# Substitutions in a minibinder against CO dehydrogenase/acetyl-CoA synthase subunit epsilon

The target is the bacterial CO dehydrogenase/acetyl-CoA synthase complex subunit epsilon.

Target sequence: MATETMTHPYYKVNILTGTKAARIITEPAEAAKIIDKAKTPLYVFGPEVIATPVGDKLLINYALEIAKSRDIPICATAHVKRKMLELGEAPDSVYDIIEIVHFLKNKNWTGVRGEGQHDLVLFTGVRCDLAERGLATLKHFAPHLKTFAICRRSHPNADYALPIIAKADRWQEYLAALVSSLDTVTPAA

Starting binder sequence: SYEDEYASYEPTPASRQRLKLWMLDTINRMIAALLEMGDKSPATQQVLKELYEARKEARENLLSKKEVMKLMDKVDELIEDYNDNN

Predicted starting complex, target first:
């Protein structure tokens, strides 16, 4: 233990599952590598993606760049779908967080595009309380997949999460570096 | 079973109880983190005082999720600043 640096979120112990907290991915290049290795990724957009400014853009603009970088299917809520259509995009599915967690728990589900059950599920913009419950549920009932919370807040129930990033400019820098890392990393054949 | 494992975000008695438990757990973890940090600055001590009061309010069903989120923002800034200086 090092009490001088609080790099881990204040959720060191996962009370709901009794498992260790998320691995904190401090480097955007490492986050890009994790995403790049997924065979059947899925990106879940919560409602906060259209409500959260990041510099002169919205959080959804960065999430779309990440999804496009590897043709990652998108699960969105109806409100998020409407904004995506305004941006010239379309989600691959429209489910709320409860619905998508239900499908993800079923290891026999065939995936959003019929590609088979997802092996890595990214989450951005889901309400903190709902996200923690959904992540805990998946950690307990969905051992066939890993979750990655791409959020500036603490998410100990994810398998991968980001450090606490409180300052707005640092949040923008992390997201921009993540997008840039995905643009410069060519997927292995 | 998914109603049991994943609280409805609609306002039901069960979902309100699960939100209350989340609020109390989050506040307790923030308190523990600031105590572990050991920073005696007036800013940190003030946020600790606010967390203790918020915990009391949450126990009495007088605290909103939005208020917990604001406290999380304050605690996150303290932790980030501490990490920058240590």
């Amino acid at each position: 233990m090092a009490t001088e640096t609080m790099t881990h979120p204040y959720y060191k112990v996962n009370i709901l599952t009794g498992t260790k907290a998320a691995r904190i991915i401090t480097e955007p290049a490492e986050a890009a590598k994790i995403i790049d290795k997924a065979k059947t990724p899925l990106y879940v957009f919560g409602p906060e993606v259209i409500a959260t400014p990041v510099g002169d853009k919205l959080l959804i603009n960065y999430a779309l760049e990440i999804a496009k970088s590897r043709d990652i299917p998108i699960c969105a809520t109806a409100h998020v779908k409407r904004k995506m259509l305004e941006l010239g995009e379309a989600p691959d599915s429209v489910y709320d967080i409860i619905e998508i967690v239900h499908f993800l728990k079923n290891k026999n589900w065939t995936g959003v595009r019929g590609e088979g059950q997802h092996d890595l599920v990214l989450f951005t913009g889901v309400r903190c309380d709902l996200a923690e419950r959904g992540l805990a549920t998946l950690k307990h009932f969905a051992p066939h997949l890993k979750t990655f919370a791409i959020c500036r807040r603490s998410h100990p129930n994810a398998d991968y999460a980001l450090p606490i990033i409180a300052k707005a400019d640092r949040w923008q820098e992390y997201l921009a570096a993540l997008v840039s890392s995905l643009d410069t990393v060519t997927p292995a054949a | 079973s998914y109603e049991d494992e994943y609280a409805s975000y609609e306002p039901t008695p069960a979902s309100r109880q699960r939100l209350k438990l989340w609020m109390l757990d989050t506040i307790n973890r923030m308190i523990a983190a600031l105590l572990e940090m050991g920073d005696k600055s007036p800013a940190t001590q003030q946020v600790l005082k606010e967390l203790y009061e918020a915990r009391k309010e949450a126990r009495e069903n007088l605290l909103s999720k939005k208020e917990v989120m604001k406290l999380m923002d304050k605690v996150d800034e303290l932790i980030e600043d501490y990490n920058d200086n240590n």

All structures here are computed, and every binding outcome is inferred from them rather than measured.

## 1. D25R

Against the starting design, D25R is predicted to bind more strongly. The aspartate, on binder helix 2, has no lasting partner, whereas the longer, positive arginine forms a salt bridge with target E132. Binder R29 now pairs with E132 too, so better charge matching probably explains the gain. D25R is carried forward.

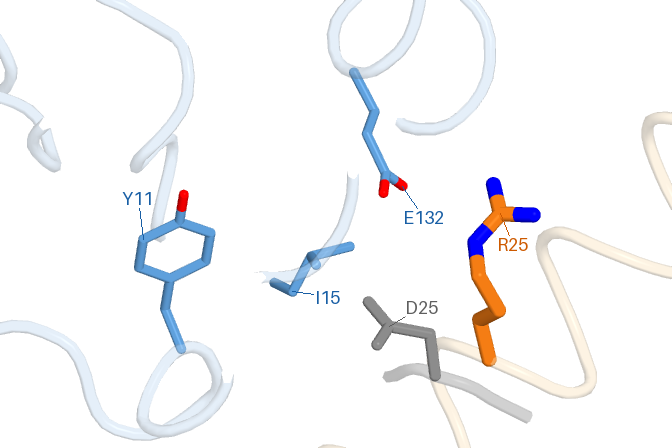
D25R beside target Y11, I15 and E132, with the old side chain gray, the new one orange and target residues blue. The close-ups each come from a single predicted structure, whose polar contacts are dashed; the description keeps to bonds found in a majority of the models.

## 2. E10N and L19I

According to the prediction, the E10N/L19I variant binds about as well as the best design so far. Binder loop position 10 makes no steady contact with either side chain. On helix 2, isoleucine gives up leucine's packing against target D129 at little apparent cost. Neither substitution is kept.

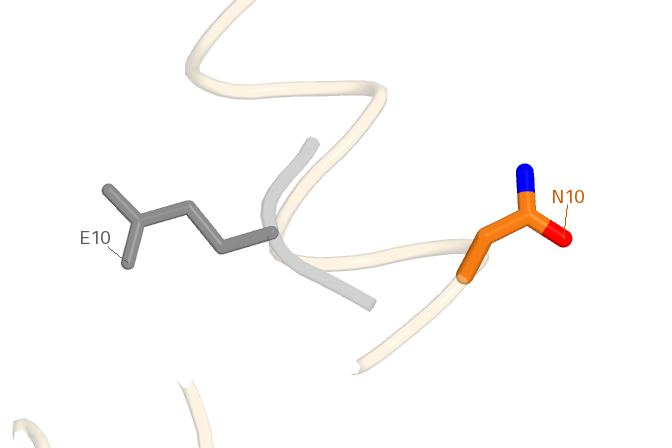
E10N, with the old binder laid onto the new pose and no target residue near enough to draw.

## 3. E36Y and N86T

With E36Y and N86T applied, predicted binding is roughly maintained. On helix 2, tyrosine preserves the packing against target M6 and K12 but cannot keep the salt bridge to K12. The binder's last residue only grazes the target's N-terminus in either form. The pair is set aside.

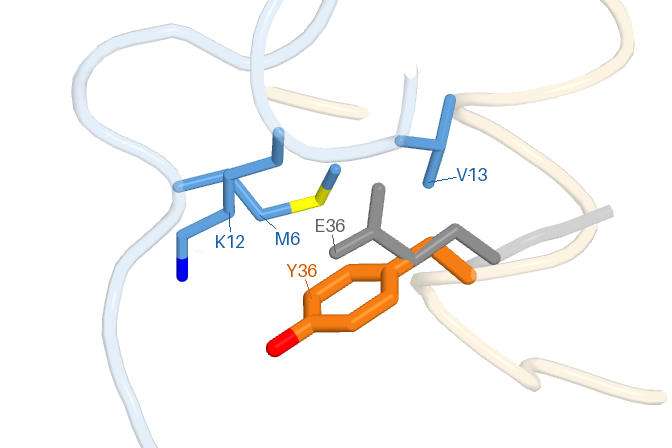
E36Y beside target M6, K12 and V13.

## 4. M72E

The M72E variant loses a great deal of predicted affinity and is dropped. The helix 4 methionine lies against target R153. Glutamate might seem a natural partner for arginine, but the variant has no reliably modelled pose. One possible reason is the cost of burying a charge where a nonpolar chain fits.

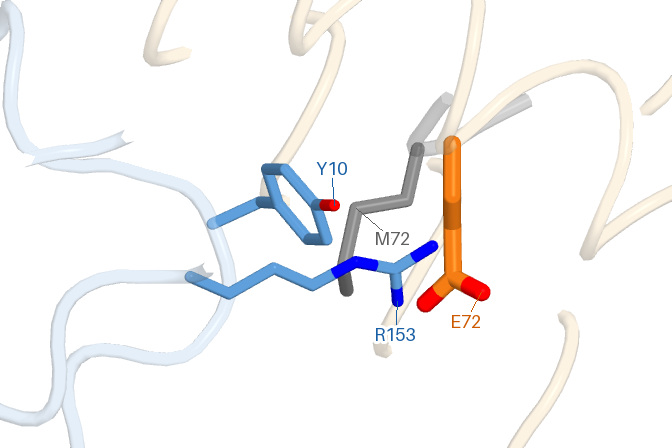
M72E beside target Y10 and R153.

## 5. R29Y

R29Y is expected to weaken the complex. The helix 2 arginine rests against target Y10 and I15 while pairing with E132. Tyrosine retains only the contact with target Y10, and losing the others without replacement probably accounts for the decline. Arginine stays.

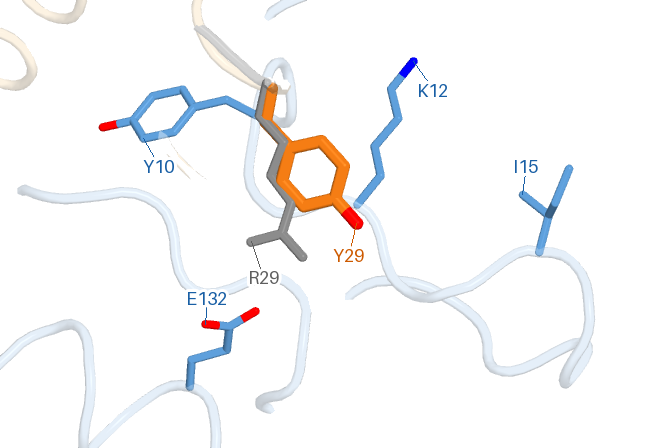
R29Y among target Y10, K12, I15 and E132.

## 6. E80Y

Compared with the best design so far, E80Y gives weaker predicted binding. The helix 4 glutamate hydrogen-bonds to the backbone of target A166 and K167 and forms salt bridges with K167 and R170. Tyrosine covers this patch without those bonds, and binder D84 also loses its bridge to target R170. Packing alone apparently cannot compensate, and glutamate is retained.

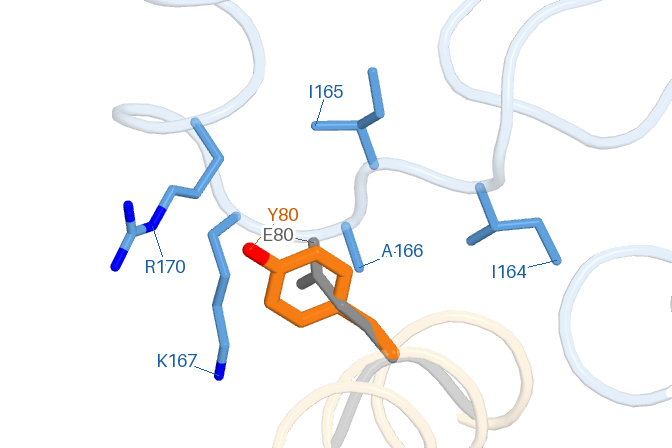
E80Y against target I164, I165, A166, K167 and R170.

## 7. R29K

The prediction has the R29K variant binding worse than the best design so far. Lysine keeps the salt bridge to target E132 but loses the packing against target Y10 and I15, while binder W22 slips off E132. Positive charge by itself therefore seems insufficient here, and R29 remains.

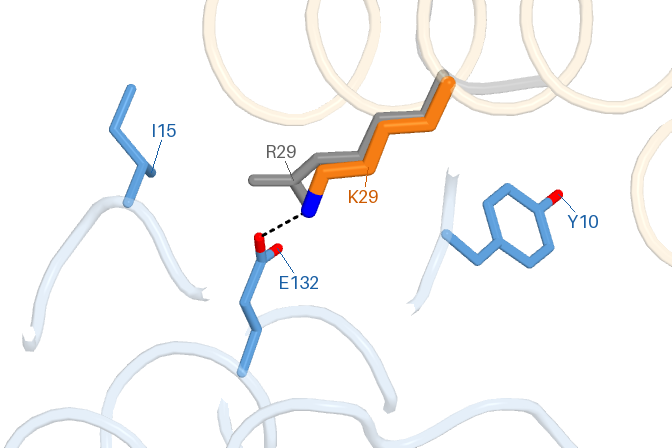
R29K beside target Y10, I15 and E132.

## 8. D81L

With D81L applied, computed binding is greatly reduced. The helix 4 aspartate forms a salt bridge with target K167, and the leucine variant cannot be placed on the target with confidence. Losing the charge pair plausibly contributes, although that contact hardly explains so large an effect. D81 stays.

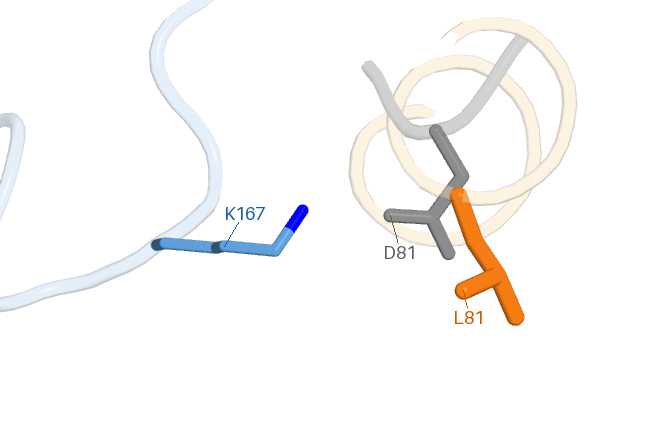
D81L near target K167, with the variant laid onto the earlier design's pose.

## 9. N83L

The N83L variant loses modelled affinity and is not kept. Near the end of helix 4, asparagine touches target T5 and hydrogen-bonds to the backbone of M6. Leucine lies against M6 but cannot supply that bond, which may help hold the target's N-terminal loop. Binder E36 also loses its packing with target K12.

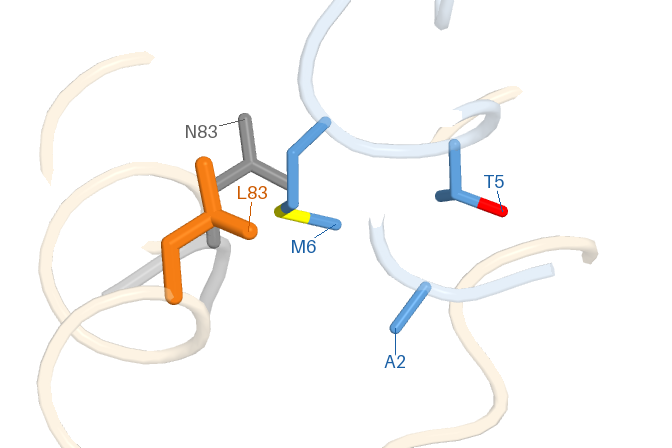
N83L beside target A2, T5 and M6.

## 10. E80V and Y82W

Together, E80V and Y82W are expected to leave the strength of the complex about unchanged. On helix 4, valine touches target A166 and K167 without glutamate's polar bonds, and tryptophan takes over tyrosine's contact with target M6. Binder E77 gains a salt bridge to target K167, and binder E36 a hydrogen bond to target T5. These may offset the loss, but the substitutions' effects cannot be separated. Neither is adopted.

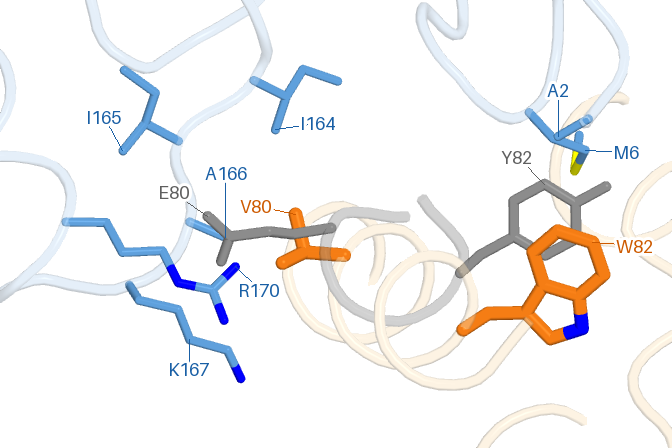
E80V and Y82W with target A2, M6, I164 to K167, and R170.

## 11. V75Y

Relative to the best design so far, V75Y is weaker in predicted binding. Both side chains reach target Y10 from helix 4, but with tyrosine the binder shifts and its R18 loses packing against target R133. The ring is probably too bulky for this site, and valine stays.

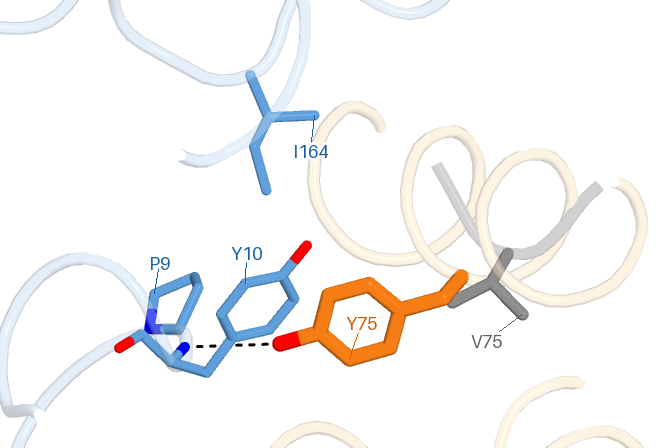
V75Y beside target P9, Y10 and I164.

## 12. E10Y and K65Y

According to the prediction, the E10Y/K65Y variant binds better than the best design so far. Where the loop glutamate has no steady partner, tyrosine leans on target R127 and hydrogen-bonds to R127 and D129. On helix 4, Y65 keeps lysine's packing against those residues, adds a hydrogen bond to the backbone of target C128 and removes a positive charge near R127. Either substitution could drive the gain, and both are carried forward.

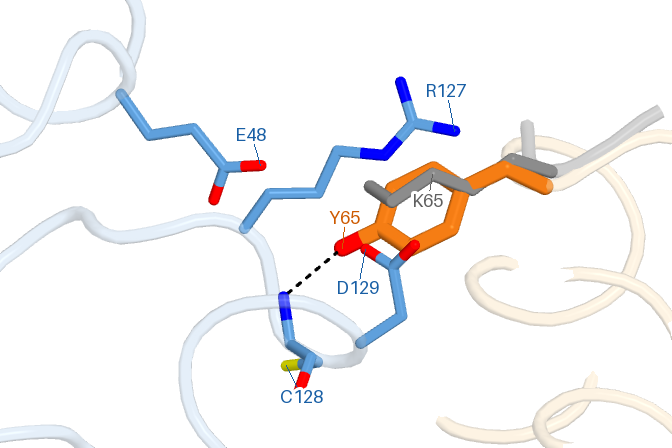
K65Y among target E48, R127, C128 and D129.

## 13. E36Q

With E36Q applied, binding is expected to hold roughly steady. In the best design so far, binder E36 has no persistent contact, and glutamine only brushes target T5, M6 and K12. The charge here appears to matter little, and the substitution is not retained.

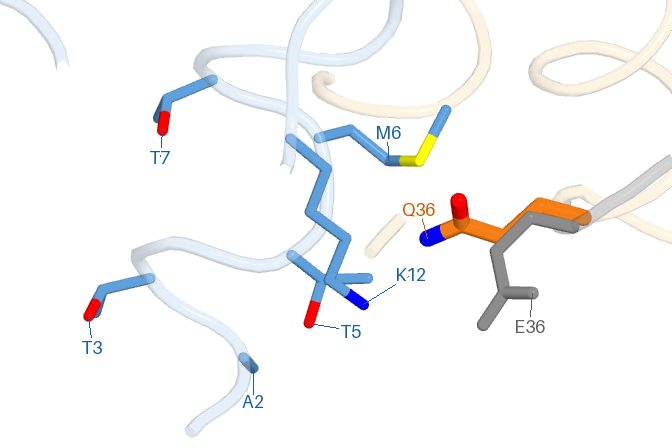
E36Q near target A2, T3, T5, M6, T7 and K12.

## 14. Y9A

The Y9A variant keeps about the same predicted affinity. The helix 1 tyrosine covers target D96, I97, I98 and L130 and hydrogen-bonds to the backbone of I97, while alanine holds none of these. The contacts do not explain this tolerance, though binder I79 gains packing against target P9. Y9 stays.

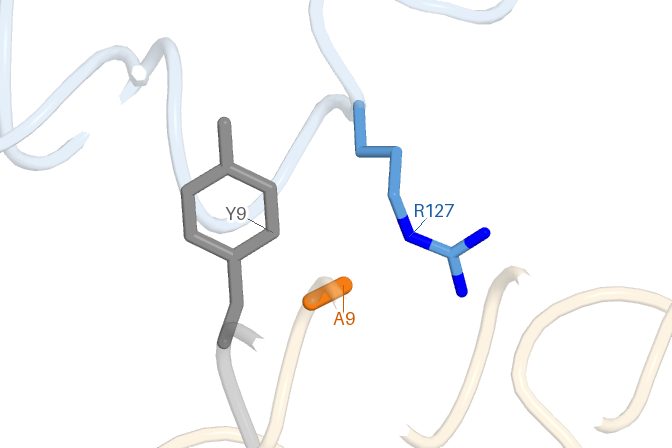
Y9A with target R127, the old binder laid onto the new pose.

## 15. Y6G and R29H

Y6G with R29H is expected to leave the complex about as stable. On helix 1, glycine gives up packing against target P47 and L130 and only skims R127. Histidine loses arginine's bonds to target E132 and N14, but lies against target Y10 and Y11 and hydrogen-bonds to the former's backbone. Packing combined with a polar bond may be what position 29 needs, although this variant does not isolate it. Neither substitution is kept.

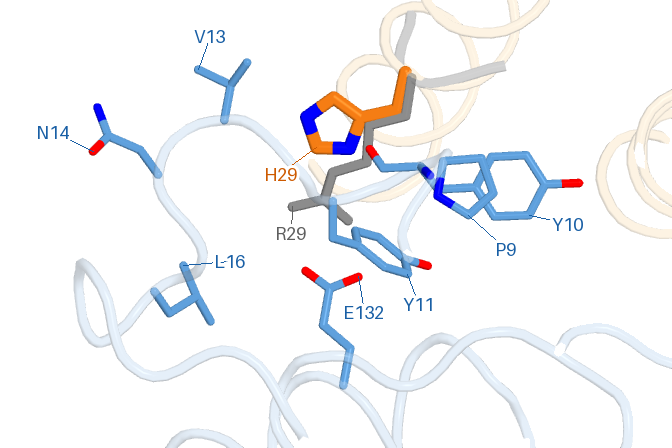
R29H among target P9, Y10, Y11, V13, N14, L16 and E132.

## 16. Y10R and D84K

Against the best design so far, Y10R with D84K is predicted to be roughly equivalent. The binder loop loses its hydrogen bonds to target R127 and D129, and the charge reversal on helix 4 removes a salt bridge to target R170. Both seem dispensable, perhaps helped by a new hydrogen bond from binder S8 to target D96. The pair is set aside.

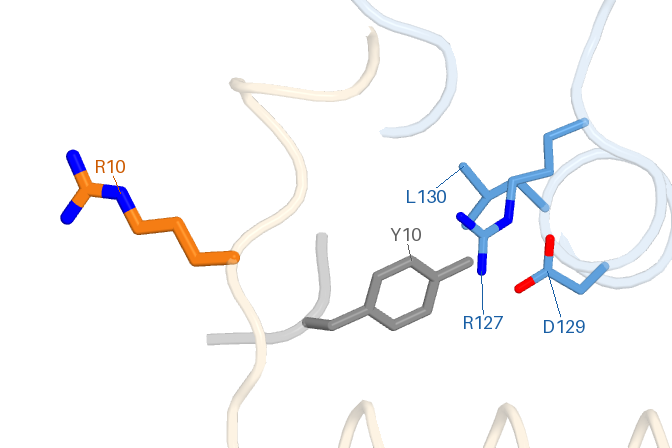
Binder Y10R near target R127, D129 and L130.

## 17. M23Q

The M23Q variant is predicted to bind better than the best design so far. Neither side chain at this helix 2 position steadily touches the target, so direct contacts offer no explanation. The effect may pass through helix 1, where binder Y2 gains packing and E3 a salt bridge with target R127, and Y6 a hydrogen bond to target D129. Contacts with target A51 and T77 lapse. M23Q is kept.

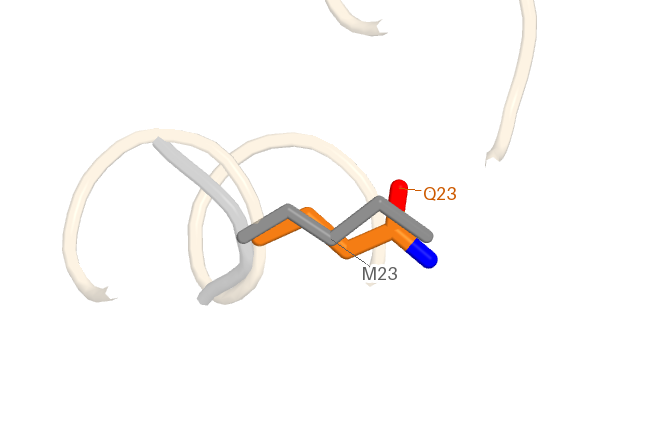
M23Q, with no target residue near enough to draw.

## The best design and what the target favors

The best design overall carries E10Y, M23Q, D25R and K65Y. Its interface is confidently modelled, and its predicted binding is far better than that of the starting design.

Final binder sequence: SYEDEYASYYPTPASRQRLKLWQLRTINRMIAALLEMGDKSPATQQVLKELYEARKEARENLLSYKEVMKLMDKVDELIEDYNDNN

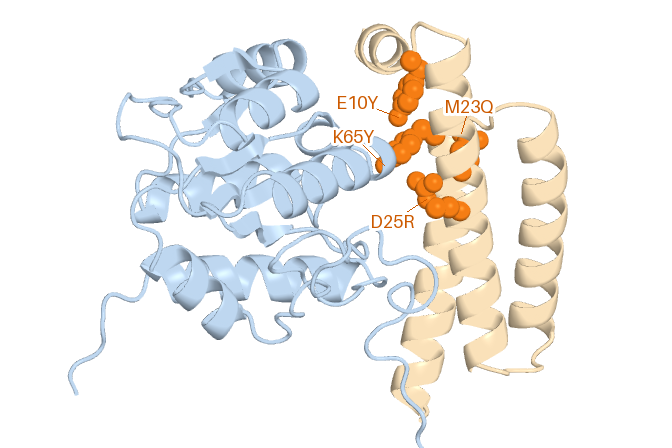
The whole final complex, with the target pale blue, the binder pale orange and side chains that differ from the start as orange spheres.

On helix 4, the predictions favor acidic side chains facing target K167 and R170, especially D81 and, unless other contacts compensate, E80. They also favor nonpolar M72 against target R153, compact V75 against target Y10, and hydrogen-bonding N83 at the backbone of target M6.

On helix 2, they favor arginines at 25 and 29 near target E132, with position 29 supplying packing as well as a polar bond, and glutamine at 23 away from direct contact. Tyrosines at binder positions 10 and 65 together suit the target's R127 to D129 segment. Binder positions 6, 9, 10, 19, 36, 82, 84 and 86 tolerate the changes tried, mostly as paired substitutions.

The predictions argue against an acid at binder position 72, a large ring at 75, tyrosine at 80, leucine in place of the polar groups at 81 or 83, and a residue at 29 that offers only charge or only packing.